# Minibinder mutations against a DUF306 domain-containing protein

The target was a DUF306 domain-containing protein from Micrococcales.

Target sequence: MVTRGRPDPRPGVRAPWQDRRMDEVVGGTWRFTEVAGVPVGEGPERAHPALTFSGDGQVYGTGGVNRLRGTWSFDRGTGTLSFGPVAATKMAGTPEHTARERAVLDLLTHPVRAARDGDALVLTDGEGRVSRLLPAPAEDSV

Starting minibinder: MSEEEILLYDLVRSFLKDFGKEFLEKMYEEAKEKLKEAEKKGGYDENLVAVKAKADDGREFAWPDVSYKELKRFIEIVEEELKKM

Predicted starting complex, target first:
């Protein structure tokens, strides 16, 4: 396959032979580096918030304590990422990890603006608070 | 399968990924002991128990308010997942 000489800025254009499900702003597996204005510091990998936005409309992952799962949709015209109801398990974490997970879950309760900044996914809520995510290895799911 | 069950499978698989098979086996044995404790107290569906486990490297699992029903289901799912290995 001959590749184009530079990245193609046109969204959604794919060669017919690609088996990838998505080439969207949001799709894929991400780890947070910042949640609603608060940086994610060092810590155990299990405590690191991460989300997968799958091509079938499911979002799942962890807020750093619990497993979570819901639905997502993205409006390319407005840049708006929206969520259905999110369910989560009920484990206990440290106060710090619990507070950060709460912020992740709160982020998923309202539409946000989603855009790329280099390799980062940047989410901006209605109050202007910014969350930042970087690509991460794919996570197995049920 | 219900949303709650999907999440419980996700939880067990995340434990396997994060802590490995040996830890999952330890967690399984701990969960069975807690189930027996609940049964001895005679409050099967009304007892809440705490399940805690720590990996050799200090990583922790804590589930402070587990119902008998949830714990039993967790045990079943762990058994199922371990059989795949």
């Amino acid at each position: 396959m001959v590749t184009r000489g530079r990245p193609d800025p046109r969204p959604g254009v794919r060669a017919p032979w690609q088996d990838r499900r998505m080439d969207e702003v949001v799709g894929g597996t991400w780890r947070f580096t910042e949640v609603a204005g608060v940086p994610v510091g060092e810590g155990p990998e299990r405590a690191h918030p991460a989300l997968t936005f799958s091509g079938d409309g499911q979002v799942y992952g962890t807020g750093g304590v619990n497993r979570l799962r819901g639905t997502w949709s993205f409006d390319r015209g407005t840049g708006t990422l929206s969520f259905g109801p999110v369910a989560a398990t009920k484990m206990a974490g440290t106060p710090e990890h619990t507070a950060r997970e709460r912020a992740v879950l709160d982020l998923l309760t309202h539409p946000v603006r989603a855009a790329r900044d280099g390799d980062a996914l940047v989410l901006t809520d209605g109050e202007g608070r910014v969350s930042r995510l970087l690509p991460a290895p794919a996570e197995d799911s049920v | 399968m219900s949303e709650e069950e999907i999440l419980l499978y996700d939880l067990v698989r995340s434990f396997l990924k994060d802590f490995g098979k040996e830890f999952l086996e330890k967690m399984y044995e701990e969960a069975k002991e807690k189930l027996k404790e609940a049964e001895k107290k005679g409050g099967y569906d009304e007892n809440l128990v705490a399940v805690k486990a720590k990996a050799d490297d200090g990583r922790e699992f804590a589930w402070p308010d587990v119902s008998y029903k949830e714990l039993k289901r967790f045990i079943e799912i762990v058994e199922e997942e371990l059989k795949k290995m």

Nothing here was measured in the laboratory; all structures and binding effects were computed predictions.

## 1. L7N

Binder L7, in the first helix, lay against target R67, L68, A87 and A88. Replacing it with asparagine was predicted to impair binding, so the starting design remained the incumbent, the best design so far. The mutant could not be placed reliably on the target. A polar amide was probably a poor substitute for leucine against this patch's nonpolar atoms.

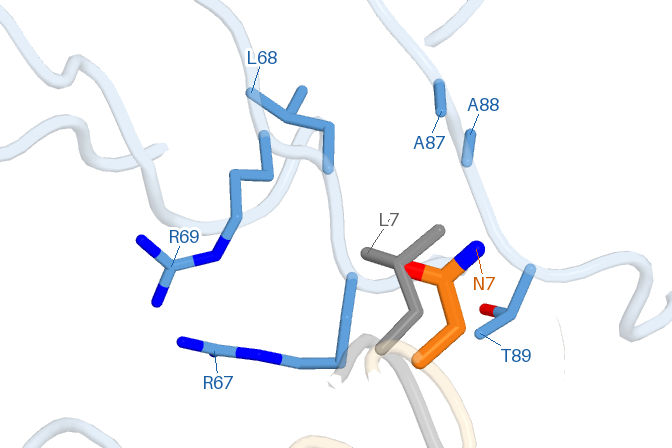
L7N overlaid on the earlier pose near target R67–R69 and A87–T89, with the old side chain gray, the new one orange and target residues blue. The close-ups each come from a single predicted structure, whose polar contacts are dashed; only those that persist from model to model count as bonds in the text.

## 2. L7F

The same leucine, touching target R67, L68, A87 and A88, next became phenylalanine. This too was predicted to impair binding, and L7 stayed. Again no dependable pose emerged. Hydrophobicity alone was apparently insufficient, perhaps because the larger, flat ring did not fit the space.

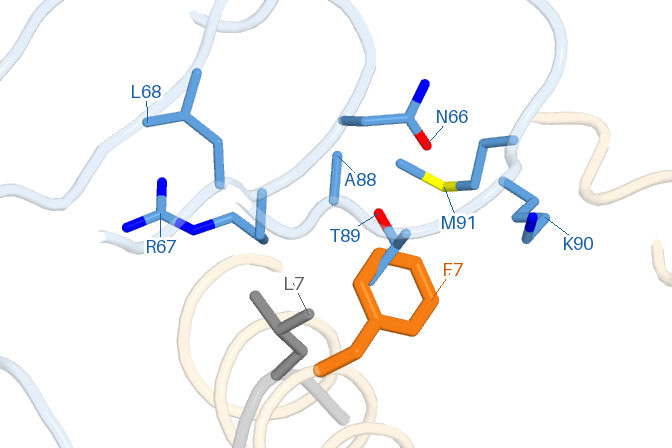
L7F overlaid on the earlier pose, beside target N66–L68 and A88–M91.

## 3. L11I

One helical turn along, binder L11 contacted target R67, T89 and M91. Its mutation to isoleucine was predicted to impair binding and was dropped. The mutant's placement was uncertain. Isoleucine matches leucine in size but branches closer to the backbone, which may have disturbed the packing or the helix itself.

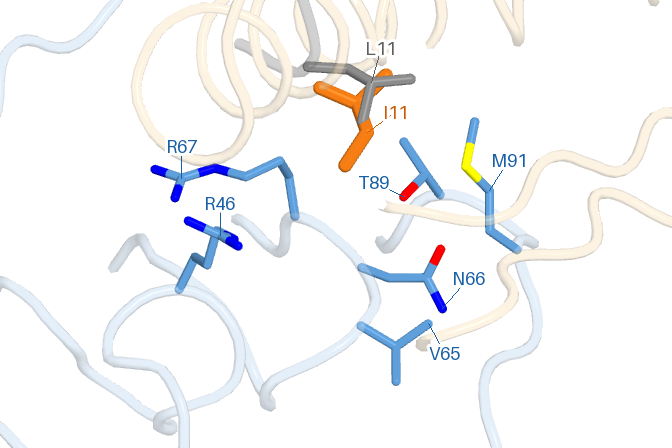
L11I among target residues including R67, T89 and M91.

## 4. E3I

Near the start of the first helix, binder E3 touched target A87. Isoleucine here was predicted to improve binding greatly, and the mutant became the incumbent. I3 rested against target R69; elsewhere, binder W63 gained contact with target K90, while binder S14 lost target R67. Although arginine has a charged tip, its stem is hydrocarbon, and isoleucine plausibly used that stem to extend the nonpolar packing around binder L7.

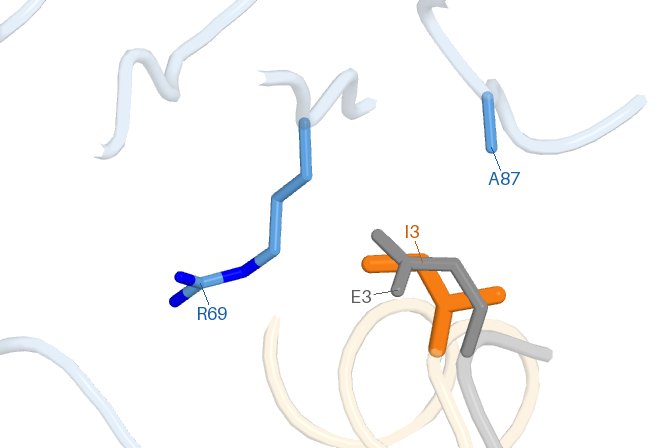
E3I beside target R69 and A87.

## 5. A62Y

Binder A62, in the second strand, shared a backbone hydrogen bond with target A92. Tyrosine was predicted to leave binding about the same, and the incumbent stood. Y62 kept the bond and added packing against target A92. A bond between backbones can survive a side-chain change, and the extra contact seemed to be worth little.

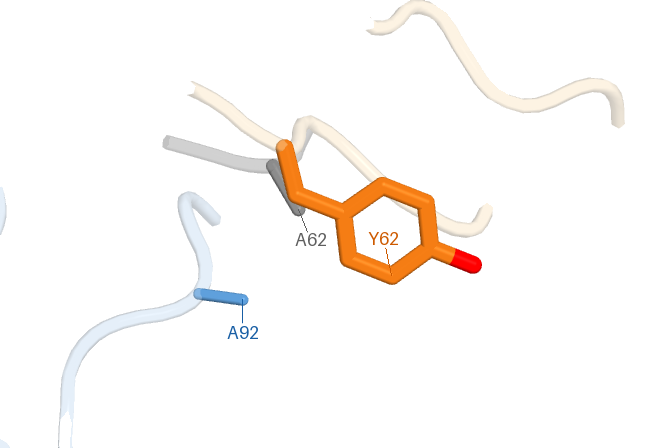
A62Y next to target A92.

## 6. R59E and A62Y

This mutant combined R59E with A62Y, both in the second strand. Binder R59 had been close to the similarly positive target R46, while binder A62 had bonded to the backbone of target A92. The pair was predicted to improve binding, and both mutations entered the incumbent.

E59 formed a salt bridge with target R46, and Y62 again kept the backbone bond while leaning on target A92. Since A62Y alone had changed little, the gain probably came from turning repulsion into attraction at position 59, although R59E was never tried alone.

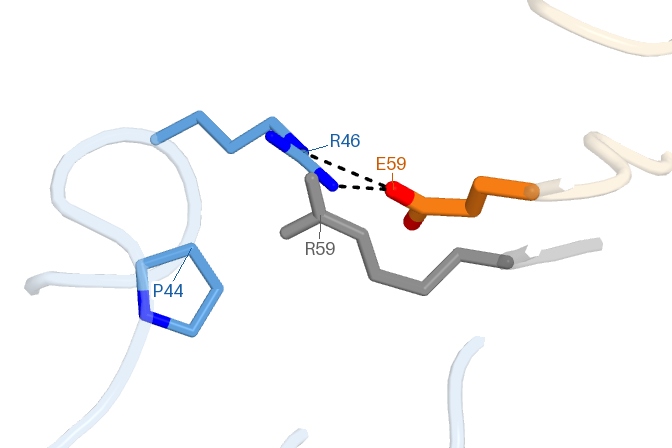
R59E with target P44 and R46.

## 7. I6Y and Y62M

Binder I6, on the first helix against target R69, became tyrosine, while binder Y62, which touched and hydrogen-bonded to target A92, became methionine. Together they were predicted to impair binding severely, and neither was kept. No trustworthy pose was found. A bulky ring at position 6 might have crowded target R69, but the mutations' effects could not be separated.

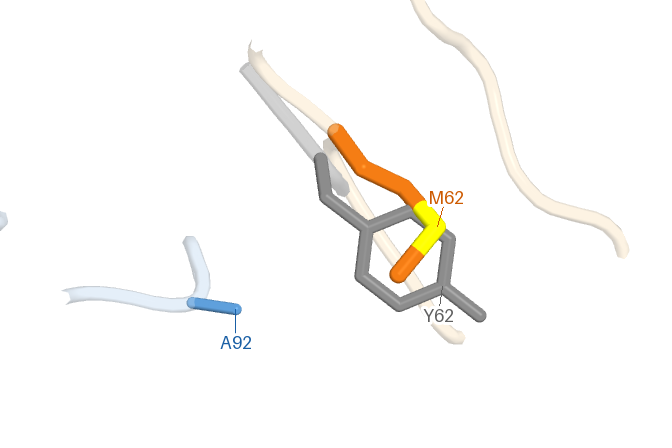
Y62M overlaid on the earlier pose, near target A92.

## 8. D10W and E59Y

Two acidic binder residues became aromatic. D10, in the first helix, had touched target R67 and formed a salt bridge with target R69; E59 had paired with target R46. The mutant was predicted to impair binding greatly, leaving the incumbent in place. Its position on the target was uncertain. Removing negative partners for the target's arginines was a plausible cause, as was the added bulk, but neither mutation could be blamed individually.

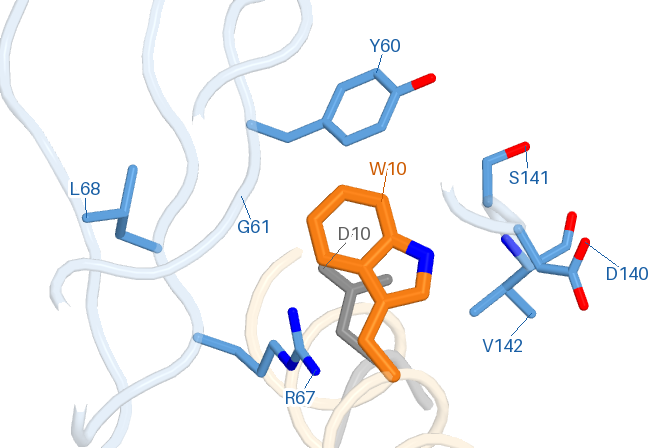
D10W amid target residues including Y60, R67 and V142.

## 9. M1K

Binder M1, in the loop at the start of the chain, had no consistent contact with the target. With lysine there, predicted binding was essentially unchanged, so M1 was retained. K1 found no lasting partner either, suggesting that this position lay outside the working interface.

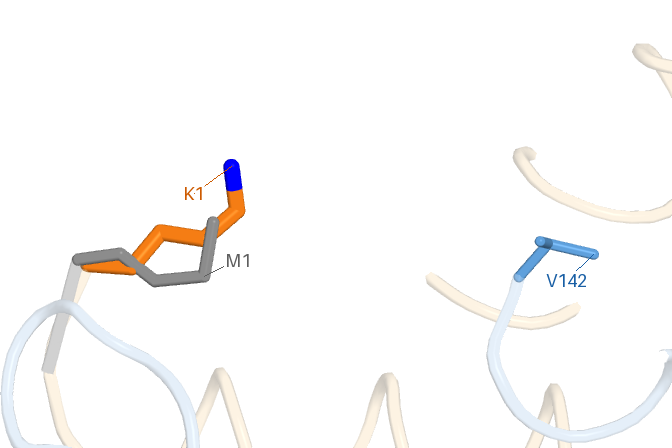
M1K shown with target V142.

## 10. M1F

The same methionine, without a regular target partner, was changed to phenylalanine. This was predicted to make little difference to binding, and the incumbent held. F1 reached target V142, while binder F61 lost contact with target M91. These changes may have cancelled, or both may have been unimportant.

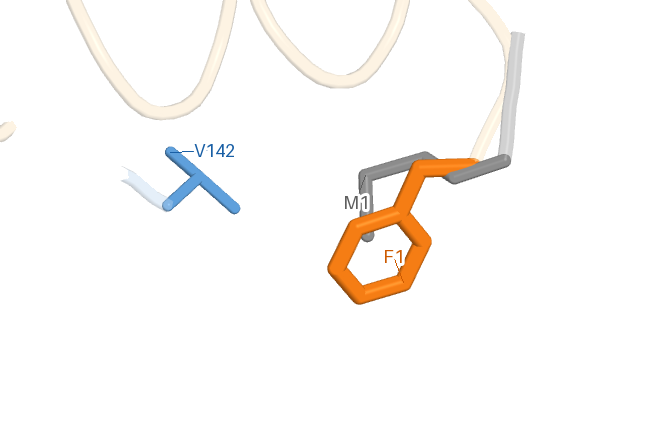
M1F shown with target V142.

## 11. L7E and D10K

In the incumbent, binder L7 nestled against target R67, L68, R69, A87 and A88, and binder D10 touched target R67 and paired with R69. Changing them to glutamate and lysine, respectively, was predicted to impair binding sharply, and both were discarded. The mutant had no reliable pose. It put a charge in leucine's packing site and a positive group beside arginines; either could have been costly.

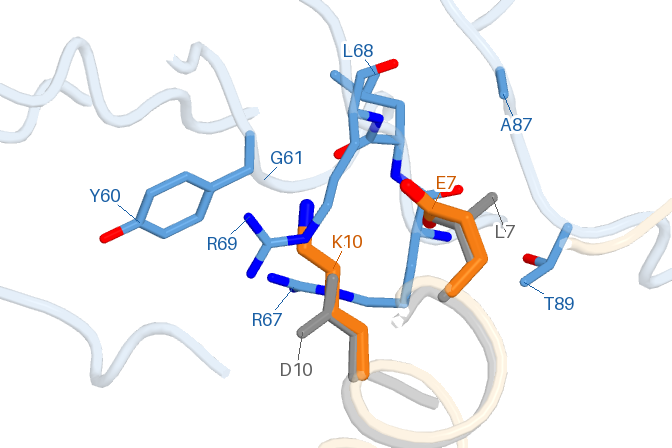
L7E and D10K overlaid on the earlier pose, near target residues including R67, R69 and A87.

## 12. L7V and D10E

Here binder L7, against target R67–R69, A87 and A88, shrank to valine, and binder D10, against target R67 and R69, lengthened to glutamate. The combination was predicted to impair binding greatly and was not adopted.

V7 touched only target T89. E10 formed salt bridges with target R67 and R69, and binder R13 gained contact with target V142. The added charge pairing perhaps could not repay the lost leucine packing, though neither mutation was tested separately.

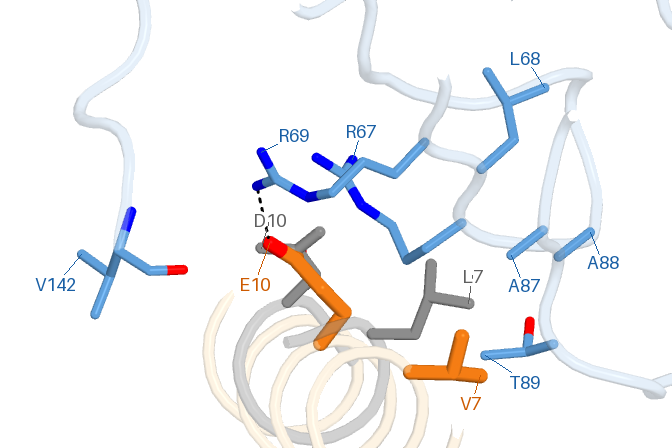
L7V and D10E with target R67–R69, A87–T89 and V142.

## 13. L7E

Glutamate alone now replaced binder L7 at its seat on target R67–R69, A87 and A88. The mutation was predicted to impair binding severely, so the incumbent kept leucine.

The binder shifted, and E7 formed a salt bridge with target K90. Binder S14 and K17 met target R67, and binder D18 formed a salt bridge with it, while binder D10 and L11 lost their packing on it and binder I6 left target R69. The carboxylate probably could not be accommodated where leucine had been, and the new contacts apparently did not compensate.

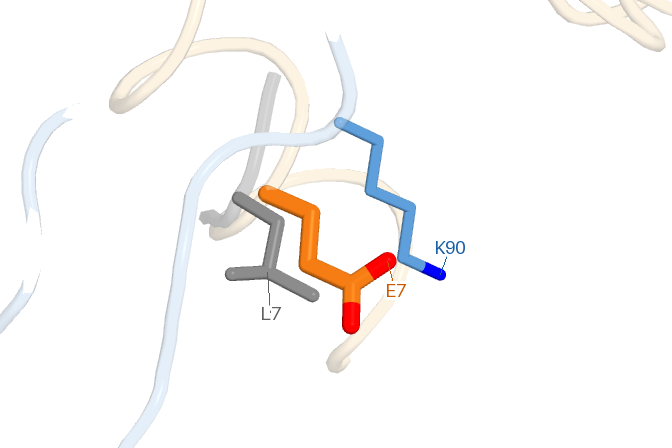
L7E and target K90, with the old binder overlaid on the new pose.

## 14. P64Q

Binder P64, in the loop after the second strand, only grazed target K90 and A92. Glutamine was predicted to improve binding, and P64Q joined E3I, R59E and A62Y in the incumbent.

Q64 made a backbone-to-backbone hydrogen bond with target K90 and rested on target A92. Binder D65 gained a backbone hydrogen bond to target K90, and binder I3 and S14 touched target A87 and R67, respectively. Binder L11 lost target R67, and binder F61 lost target M91. Proline lacks an amide hydrogen and restricts the chain, so its removal may have mattered more than the glutamine side chain itself.

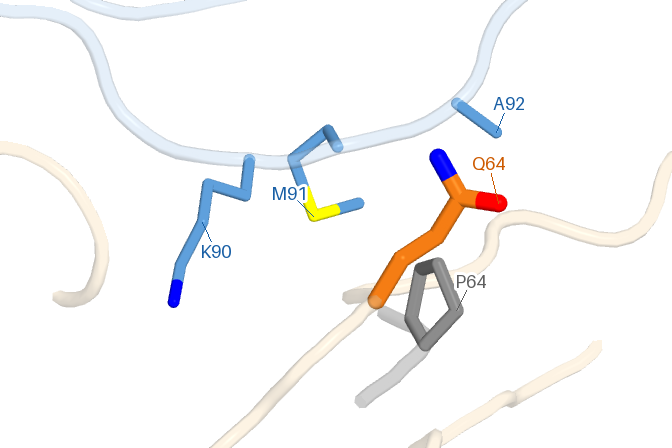
P64Q alongside target K90, M91 and A92.

## 15. I3D

Binder I3, now touching target R69 and A87, became aspartate. This was predicted to impair binding greatly, and isoleucine stayed. The pose shifted, and D3 held no stable target contact, even with R69. Together with E3I, this suggested that the site rewarded nonpolar packing over negative charge, despite the nearby arginine.

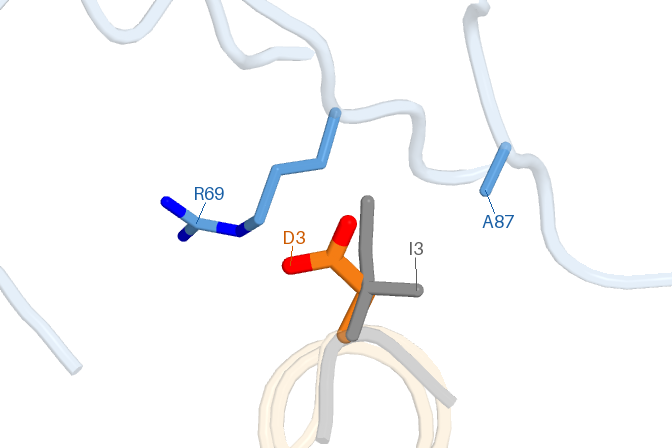
I3D with target R69 and A87.

## 16. D65F

Phenylalanine replaced binder D65, the loop residue with a backbone hydrogen bond to target K90. The mutation was predicted to impair binding heavily and was set aside. The binder adopted a different pose, with F65 against target P85. A large nonpolar ring may have disfavored the earlier loop arrangement, but the contacts did not establish why the binder moved.

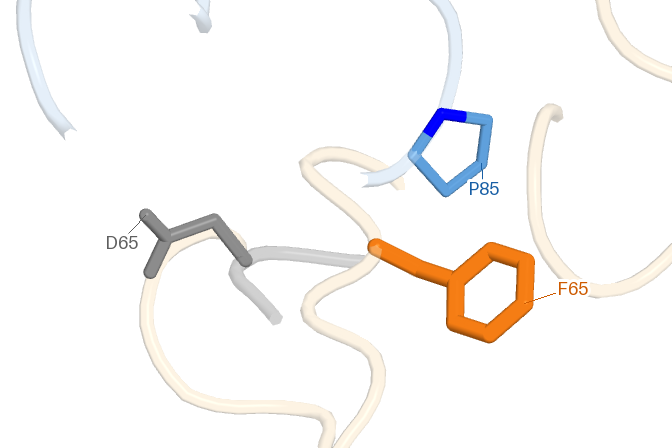
D65F and target P85, with the old binder overlaid on the new pose.

## 17. Y9M

Binder Y9, in the first helix, leaned on target V142. Methionine in its place was predicted to impair binding, so the incumbent was unchanged. M9 had no persistent target contact, although binder F61 regained target M91. The broad ring probably offered the valine a better surface than a slender, flexible chain did.

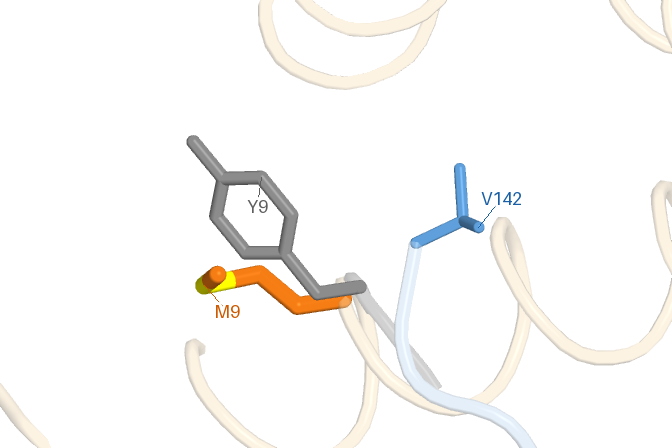
Y9M shown with target V142.

## 18. F19E

Farther along the first helix, binder F19 lay against target R46. Exchanging it for glutamate was predicted to impair binding greatly, and F19 was retained. The binder took another pose, in which E19 formed a salt bridge with target R69 instead. Aromatic rings can pack well against arginine, and that contact may have helped to orient the helix.

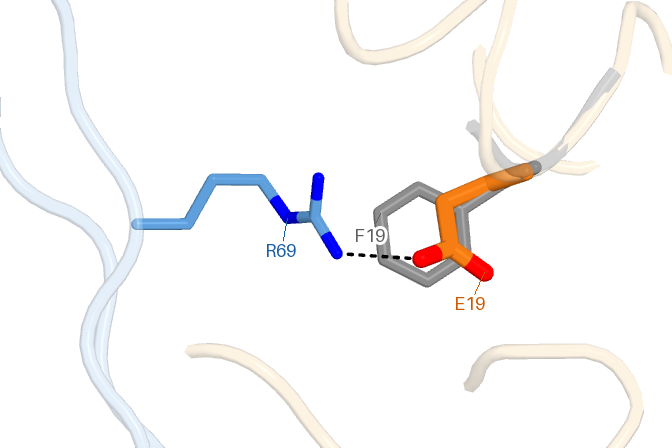
F19E and target R69, with the old binder overlaid on the new pose.

## 19. L7E and E70M

Binder L7, touching target R67–R69 and A87–T89, became glutamate, while binder E70, a third-helix residue paired with target K90, became methionine. This mutant was predicted to impair binding severely and did not replace the incumbent. Its pose could not be assigned with confidence. L7E alone had been very damaging in an earlier incumbent and might have sufficed here, so the cost of losing the E70 salt bridge remained unknown.

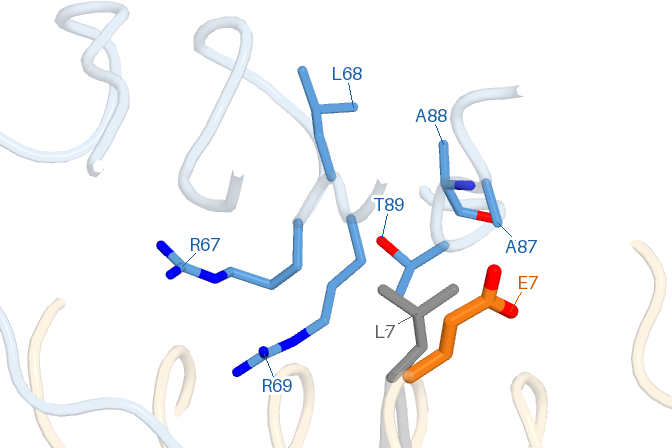
L7E overlaid on the earlier pose, beside target R67–R69 and A87–T89.

## The final design and what the predictions favored

The best design overall was mutant 14, carrying E3I, R59E, A62Y and P64Q. Together these were predicted to improve binding greatly over the start, and the interface was modelled with confidence.

Final minibinder: MSIEEILLYDLVRSFLKDFGKEFLEKMYEEAKEKLKEAEKKGGYDENLVAVKAKADDGEEFYWQDVSYKELKRFIEIVEEELKKM

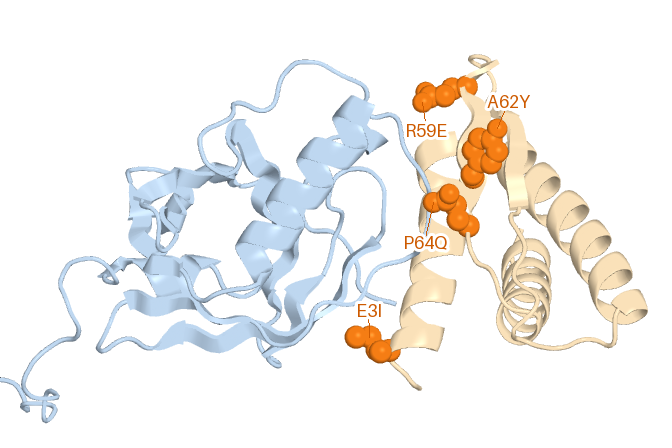
The whole final complex, with the target pale blue, the binder pale orange and side chains that differ from the start as orange spheres.

The predictions favored a closely fitting, nonpolar face on the binder's first helix, laid across target R67–R69 and A87–M91. That meant isoleucine at position 3, leucine at 7, and leucine rather than isoleucine at 11. Aromatic rings were preferred at position 9, against target V142, and at 19, against target R46. Binder I6 and D10 also met this surface, D10 through a salt bridge with target R69, but both were changed only in double mutants.

Near target R46, the predictions favored glutamate over arginine at binder position 59. In the final model the salt bridge to R46 came from binder D57, so relief of repulsion may have mattered more than a particular pairing. Along target K90–A92, the favored design used backbone hydrogen bonds from binder positions 62, 64 and 65, with glutamine preferred to proline at 64. Side-chain identity mattered little in the single mutants at positions 1 and 62.

The predictions argued against acidic residues at binder positions 3, 7 and 19, even with target arginines close by, against phenylalanine at 65, and against every tested replacement for L7. New salt bridges did not rescue predicted binding in any mutant that gave up the helix's nonpolar packing.